# An antibody Fv against a YCII-related protein

The target, a YCII-related domain-containing protein from Actinomycetes: MRYMILISTDADAAKQWDEDPTVFDDAHRRLSIELQRTGELVDGNELDPDDATVIGTHRGQVLSMRGPFTEGVEVVGGYYVVDVAAQERAVEIAGMLAETRFSPVEIRRLMH

The starting Fv: VH: QVQLVQSGAEVKKPGASVKVSCKASGYTYTRRPMHWVRQAPGQGLEWMGEIYLKAGITNYNEKFKSRVTMTRDTSTSTVYMELSSLRSEDTAVYYCARSNSHFALALWGQGTTVTVSS VL: DIQMTQSPSSLSASVGDRVTITCRASQGIYNFLAWYQQKPGKAPKLLIYSISKLQTGVPSRFSGSGSGTDFTFTISSLQPEDIATYYCQQPVSYPLTFGQGTKLEIK

Structure prediction before any mutation:
Amino acid sequence: MRYMILISTDADAAKQWDEDPTVFDDAHRRLSIELQRTGELVDGNELDPDDATVIGTHRGQVLSMRGPFTEGVEVVGGYYVVDVAAQERAVEIAGMLAETRFSPVEIRRLMH
Amino acid sequence: QVQLVQSGAEVKKPGASVKVSCKASGYTYTRRPMHWVRQAPGQGLEWMGEIYLKAGITNYNEKFKSRVTMTRDTSTSTVYMELSSLRSEDTAVYYCARSNSHFALALWGQGTTVTVSS
Amino acid sequence: DIQMTQSPSSLSASVGDRVTITCRASQGIYNFLAWYQQKPGKAPKLLIYSISKLQTGVPSRFSGSGSGTDFTFTISSLQPEDIATYYCQQPVSYPLTFGQGTKLEIK
Repeated sequence: MRYMILISTDADAAKQWDEDPTVFDDAHRRLSIELQRTGELVDGNELDPDDATVIGTHRGQVLSMRGPFTEGVEVVGGYYVVDVAAQERAVEIAGMLAETRFSPVEIRRLMH
Repeated sequence: QVQLVQSGAEVKKPGASVKVSCKASGYTYTRRPMHWVRQAPGQGLEWMGEIYLKAGITNYNEKFKSRVTMTRDTSTSTVYMELSSLRSEDTAVYYCARSNSHFALALWGQGTTVTVSS
Repeated sequence: DIQMTQSPSSLSASVGDRVTITCRASQGIYNFLAWYQQKPGKAPKLLIYSISKLQTGVPSRFSGSGSGTDFTFTISSLQPEDIATYYCQQPVSYPLTFGQGTKLEIK
């Protein structure tokens, strides 16, 4: 089964990263090593939290604007796609991220 | 688009120090560290170390650790590499480069030639 | 330190040829393998990261493969603009290390 792991950040999490970025890099490195050992890694990337464009419609017209979709303080900053035997494994994988100590990490199953 | 622009060429005598700058211009947000890589004439690439722009945390190649200092100025998005006690074998092109989220060096400065001669 | 060994040190090929360069790590580096192109007088340019992922803007004639300690870089159909030195690199273990380079020339 494939799951997307969405990694959010906010001002507090960004501050923690700025103070000790090696903790986050080390966790991502260790996670990549583990997922390669098990063959569970499908994809992953860092996303630019400041370079977002939102496309929508208003009164039948397509509109676009810069910025994240949500007006809240949380922004998606990265993701993984994993191929695992069950959801419990995807939760375990998300728990290996340093980000989960500071901001939400969301797990969604890919339907296809 | 992001560019890394380095300071100009330097000529130094043995025993001197050199300080090379690398300024990120354009859109510059990143959590990724800036690396320094050198290349002696006719030689391959040699990693010297890295610095995180905002935190100022550094990791040096042990070969250079006693002679290299990396610093930054967050207000100008600039990093610096200083190499002291220069020797003739320090003659090289010095590159700054920024890693991507897969740790590969995706963005490179134009290089700074440092010549150490007596 | 992880030593990266490229083969061959130099090669010469004709336009349209398939070109293969190998890289061996002295110990396992998982998928942390990158390939760079450096043209004379220019900075290196990232072509491939994570063994086989093409950097944005890199032509599809470039590819990478391998696992563990043994990696291969391929140009499917050599073009005149591919004259360069090619480097492999591991970014997983400090100090980060590069292969010694492979100089590619056109016949």

The site combines a helical surface, running through Trp17, Pro21, Asp25, Arg29, Ile33 and Gln36, with a strand from Asp43 to Glu46. Antibody residues are marked VH or VL and numbered sequentially along each chain; unmarked residues are the target's. All structures and outcomes here are model predictions, not experimental results.

## The helical face around Asp25 and Arg29

The first variant has proline in place of VH Tyr29, methionine in place of VH Arg32, alanine in place of VH Ile57 and leucine in place of VH Phe103. The old residues respectively graze Asp50, form a salt bridge with Asp25, cover Pro21 and Thr22, and lie against Arg29. The variant is expected to be a weaker binder. It has no reliable pose, perhaps because it gives up charge pairing and packing together.

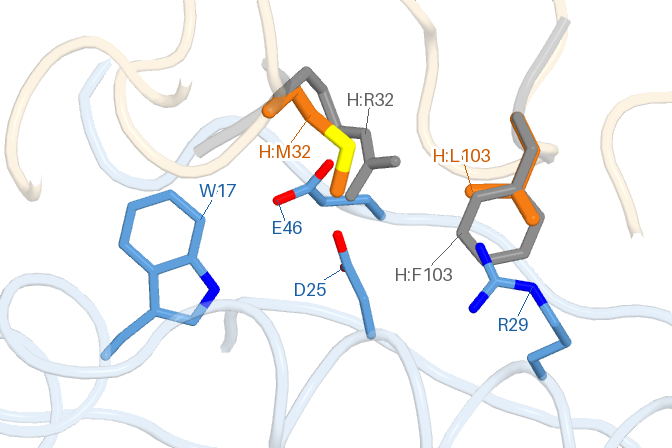
Leucine at VH 103 and methionine at VH 32, overlaid on the earlier pose near Asp25 and Arg29, with old side chains gray, new ones orange and target residues blue. The close-ups each come from a single predicted structure, whose polar contacts are dashed; the text goes by what most predictions agree on, which may be fewer bonds.

Next comes leucine in place of VL Pro91, a CDR-L3 residue that only brushes Arg29. The modelled interaction gets much stronger, making this the current lead. The leucine's backbone hydrogen-bonds to Arg29, VL Phe32 gains packing on Arg29 and VL Tyr30 on Gln36, while VH Ser101 loses its hydrogen bonds to the strand. Removing proline's rigid ring probably lets the loop settle against the helix.

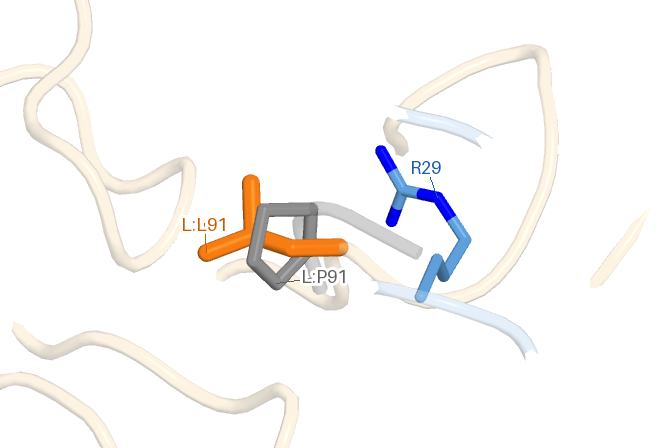
Leucine in place of VL Pro91, beside Arg29.

## The strand and the Gln36 edge

Asparagine in place of VH Ser101, glutamate in place of VL Tyr30 and arginine in place of VL Lys53 arrive together. The serine rests on Glu46, the tyrosine covers Ile33 and Gln36, and the lysine pairs with Asp43. By the model, this variant is far less likely to bind. No dependable pose emerges; glutamate may be a poor cover for nonpolar Ile33, though no substitution is isolated.

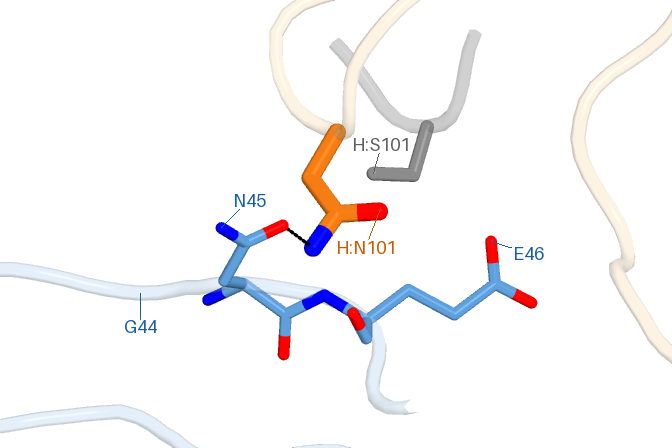
Asparagine in place of VH Ser101, near Gly44, Asn45 and Glu46.

Another variant puts tyrosine in place of VH Arg32, Asp25's salt-bridge partner; glutamate in place of VH Phe103, which lies on Asp25 and Arg29; and threonine in place of VL Asn31, which packs and hydrogen-bonds with Gln36. The modelled interaction gets much weaker. The pose is uncertain, but a carboxylate beside Asp25 could be repelled, and threonine may not reproduce the amide's bonding.

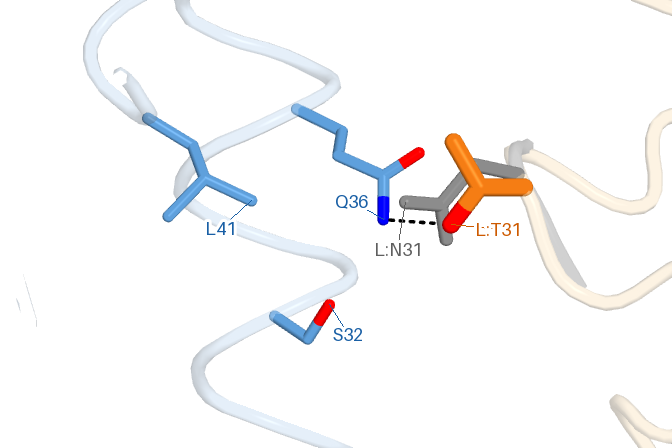
Threonine in place of VL Asn31, near Ser32 and Gln36.

## Across both ends of the helical face

Here aspartate goes in place of VH Pro33, which grazes Asp25, and lysine in place of VH Ile57, now against Asp20 and Thr22. Phenylalanine goes in place of VL Tyr30, on Ile33 and Gln36, and methionine in place of VL Leu91, backbone-bonded to Arg29. A weaker binder is expected. Yet the lysine pairs with Asp20, the phenylalanine also reaches Arg37, and the methionine keeps the backbone bond. These contacts do not explain the decline; the aspartate, which finds no lasting partner, may be unwelcome near Asp25.

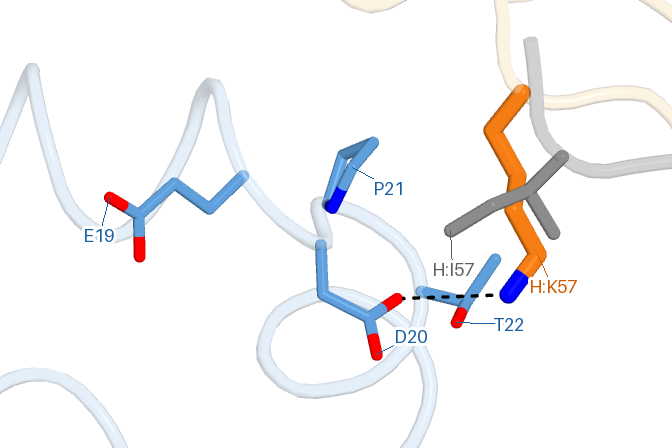
Lysine in place of VH Ile57, near Asp20, Pro21 and Thr22.

A single substitution follows: histidine in place of VH Arg32, which pairs with Asp25. The modelled interaction is essentially unchanged, and the current lead stays. Histidine hydrogen-bonds to Glu46 instead, suggesting that this position can serve either acid and its salt bridge is replaceable.

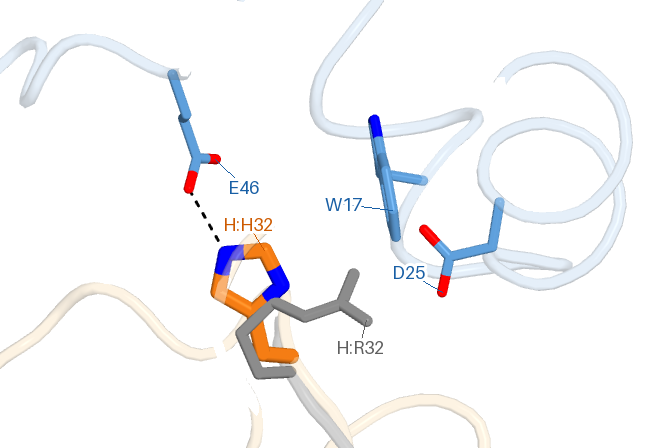
Histidine in place of VH Arg32, with Trp17, Asp25 and Glu46.

The next variant has glycine in place of VH Ala55, tyrosine in place of VH His102 and glutamine in place of VL Leu91. The alanine touches Pro21, the histidine meets Asn45 and bonds to Gly44's backbone, and the leucine's backbone holds Arg29. Binding is less likely, by the model. Both hydrogen bonds survive, but glycine leaves Pro21, tyrosine packs against Gly44 instead of Asn45, and VL Lys53 loses Asp43. These small losses plausibly add up.

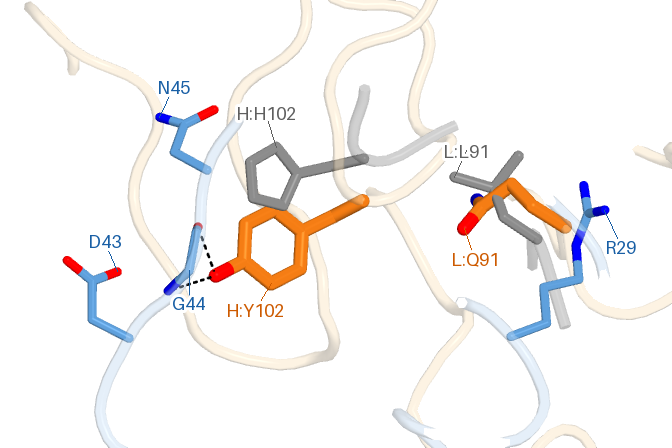
Tyrosine at VH 102 and glutamine at VL 91, with Arg29, Asp43, Gly44 and Asn45.

Leucine in place of VH Tyr29, which skims Glu46, is then combined with histidine in place of VH Tyr52 and arginine in place of VL Tyr30. VH Tyr52 covers Pro21 and Thr22 and hydrogen-bonds to Asp25; VL Tyr30 covers Ile33 and Gln36. This is expected to be a much weaker binder. The model cannot place it with confidence, possibly because both ends of the helical face lose a broad ring.

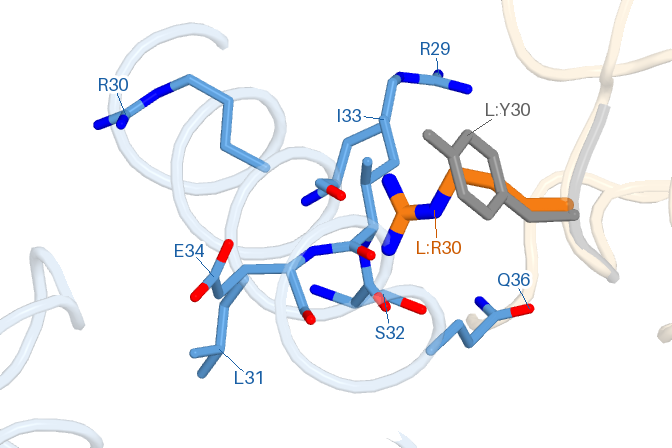
Arginine in place of VL Tyr30, overlaid on the earlier pose near Arg29, Ile33 and Gln36.

## CDR-H3 and the VL loops

Now alanine goes in place of VH Ser101, against Glu46; arginine in place of VL Lys53, paired with Asp43; and serine in place of VL Leu91, backbone-bonded to Arg29. The modelled interaction gets stronger, and all three enter the current lead. Each keeps its contact, while the arginine adds a hydrogen bond to Gly44's backbone and VH His102 gains one to Asn45. Arginine's branched tip can engage two partners, which may help, although the credit cannot be divided.

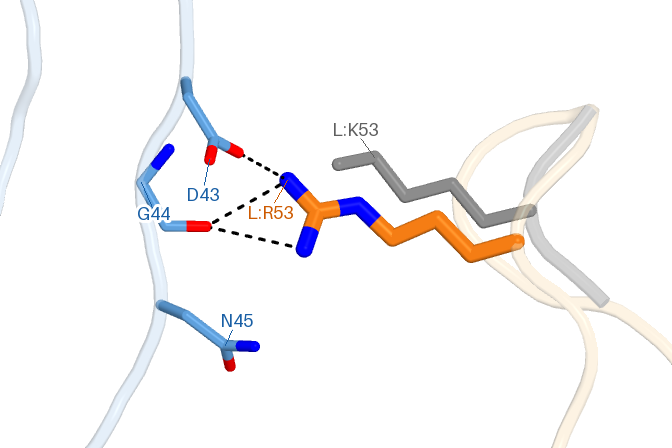
Arginine in place of VL Lys53, with Asp43, Gly44 and Asn45.

The following variant carries leucine in place of VH Arg32, valine in place of VH Ala101 and phenylalanine in place of VL Val92, residues that meet Asp25, Glu46 and Ile33 respectively. The model finds it far less likely to bind. Without a trustworthy pose, one can only infer that leucine offers the acids no polar partner, or that the two enlarged side chains crowd the interface.

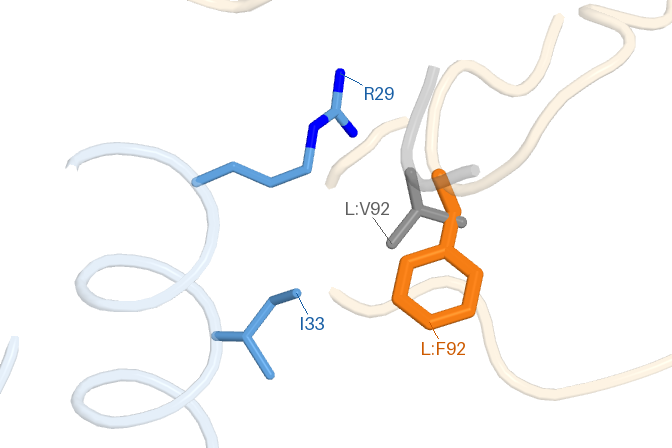
Phenylalanine in place of VL Val92, near Arg29 and Ile33.

## CDR-H1, CDR-H2 and CDR-L1

Asparagine in place of VH Arg32 and lysine in place of VH Tyr52 alter two partners of Asp25, the latter also covering Pro21 and Thr22. With them comes tyrosine in place of VL Asn31, which holds Gln36. A much weaker binder is expected. No pose is convincing; losing the ring over Pro21 and the amide at Gln36 could each contribute.

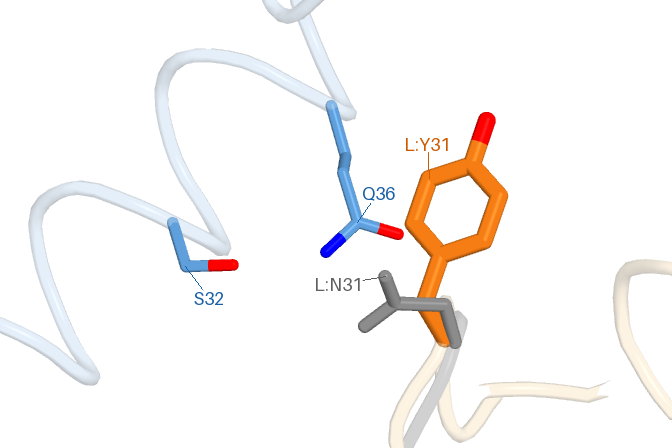
Tyrosine in place of VL Asn31, overlaid on the earlier pose near Ser32 and Gln36.

Next are tryptophan in place of VH Arg31, which lies on Trp17, and lysine in place of VH Ala55, on Pro21. They accompany asparagine in place of VH Phe103, on Asp25 and Arg29, and glutamine in place of VL Phe32, on Arg29 and Ile33. The modelled interaction weakens sharply. Its geometry is unresolved, but removing both rings beside Arg29 may matter, since aromatic faces suit arginine's flat, charged tip.

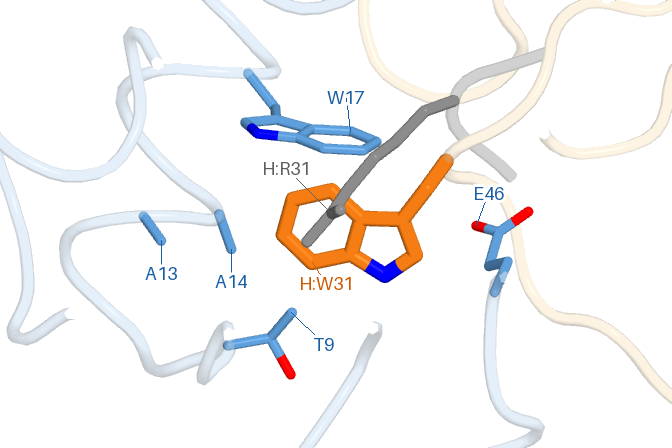
Tryptophan in place of VH Arg31, near Thr9, Ala14 and Trp17.

Histidine in place of VH Lys54 and valine in place of VH Ala55 change the partners of Asp18 and Pro21. The same variant has leucine in place of VL Phe32, on Arg29 and Ile33, and leucine in place of VL Arg53, which holds Asp43 and Gly44. It is much less likely to bind, by the model. It has no settled pose, and losing the positive partners of two aspartates is one plausible cause.

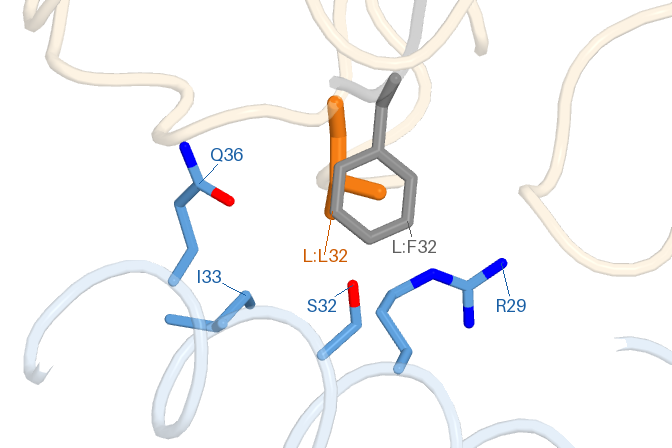
Leucine in place of VL Phe32, near Arg29, Ile33 and Gln36.

## Between Asp25 and Glu46

This variant has histidine in place of VH Arg32, paired with Asp25, and tryptophan in place of VH Tyr52, which covers Pro21 and Thr22 and bonds to Asp25. It also has arginine in place of VH Ser99, which has no regular contact, and glycine in place of VH Ala101, against Glu46. It is expected to be a stronger binder and becomes the current lead.

The new arginine takes over the Asp25 salt bridge, despite nearby Arg29's like charge. Histidine bonds and packs with Glu46, which glycine hardly touches. Tryptophan spreads over Pro21, Thr22 and Asp25, and VL Tyr94 gains a hydrogen bond to Arg29. Histidine alone made no difference earlier, so the gain probably comes from its companions or the combination.

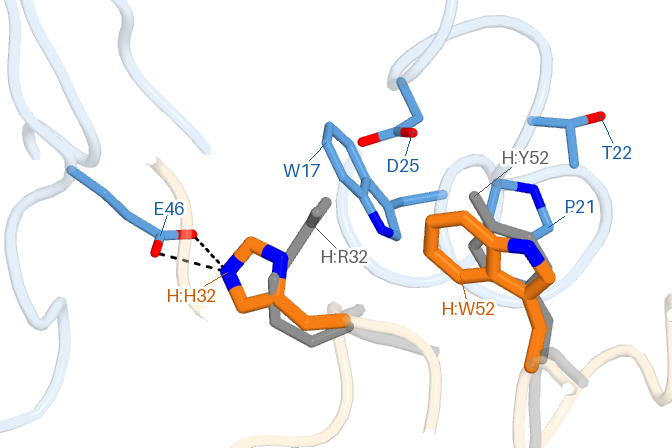
Tryptophan at VH 52 and histidine at VH 32, with Pro21, Thr22, Asp25 and Glu46.

Arginine in place of VH His32, tyrosine in place of VH Trp52 and serine in place of VH Gly101 restore the starting residues at those contacts. Alongside comes glutamine in place of VH His102, which packs and bonds with Asn45. The modelled interaction gets weaker. Arginine pairs with both Asp25 and Glu46, but tyrosine covers less, glutamine barely reaches the strand, and VL Tyr94 loses Arg29. Extra salt bridges apparently do not compensate.

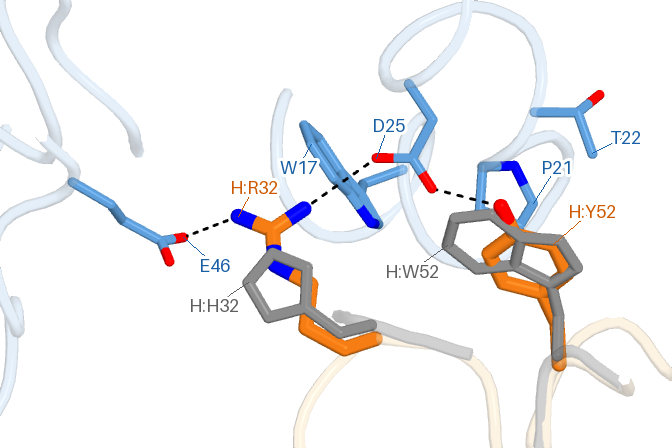
Tyrosine at VH 52 and arginine at VH 32, with Pro21, Thr22, Asp25 and Glu46.

## What the target wants

The best design overall carries VH His32, Trp52, Arg99 and Gly101 with VL Arg53 and Ser91. It has a confidently modelled interface and is expected to be a much stronger binder than the start.

Its sequence: VH: QVQLVQSGAEVKKPGASVKVSCKASGYTYTRHPMHWVRQAPGQGLEWMGEIWLKAGITNYNEKFKSRVTMTRDTSTSTVYMELSSLRSEDTAVYYCARRNGHFALALWGQGTTVTVSS VL: DIQMTQSPSSLSASVGDRVTITCRASQGIYNFLAWYQQKPGKAPKLLIYSISRLQTGVPSRFSGSGSGTDFTFTISSLQPEDIATYYCQQSVSYPLTFGQGTKLEIK

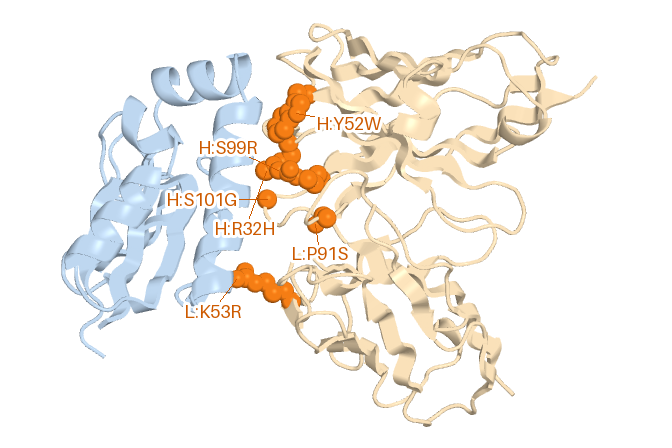
The final complex, with the target pale blue, the binder pale orange and side chains that differ from the start as orange spheres.

The predictions favor positive partners for the target's aspartates: VH Lys54 for Asp18, VH Arg99 for Asp25 and VL Arg53 for Asp43. They favor broad rings on the helical face, with VH Trp52 over Pro21 and Thr22, and VH Phe103, VL Tyr30 and VL Phe32 along Arg29 and Ile33. Hydrogen-bonding side chains suit the edges: VH His32 at Glu46, VH His102 at Asn45 and VL Asn31 at Gln36. VL 91 appears to need a backbone able to reach Arg29 more than any particular side chain.

The predictions argue against proline at VL 91 and, more tentatively, against bulk at VH 101, acids near Asp25, and replacing the aromatic rings with smaller or charged groups. Only the proline was tested alone; the other cautions come from combined substitutions.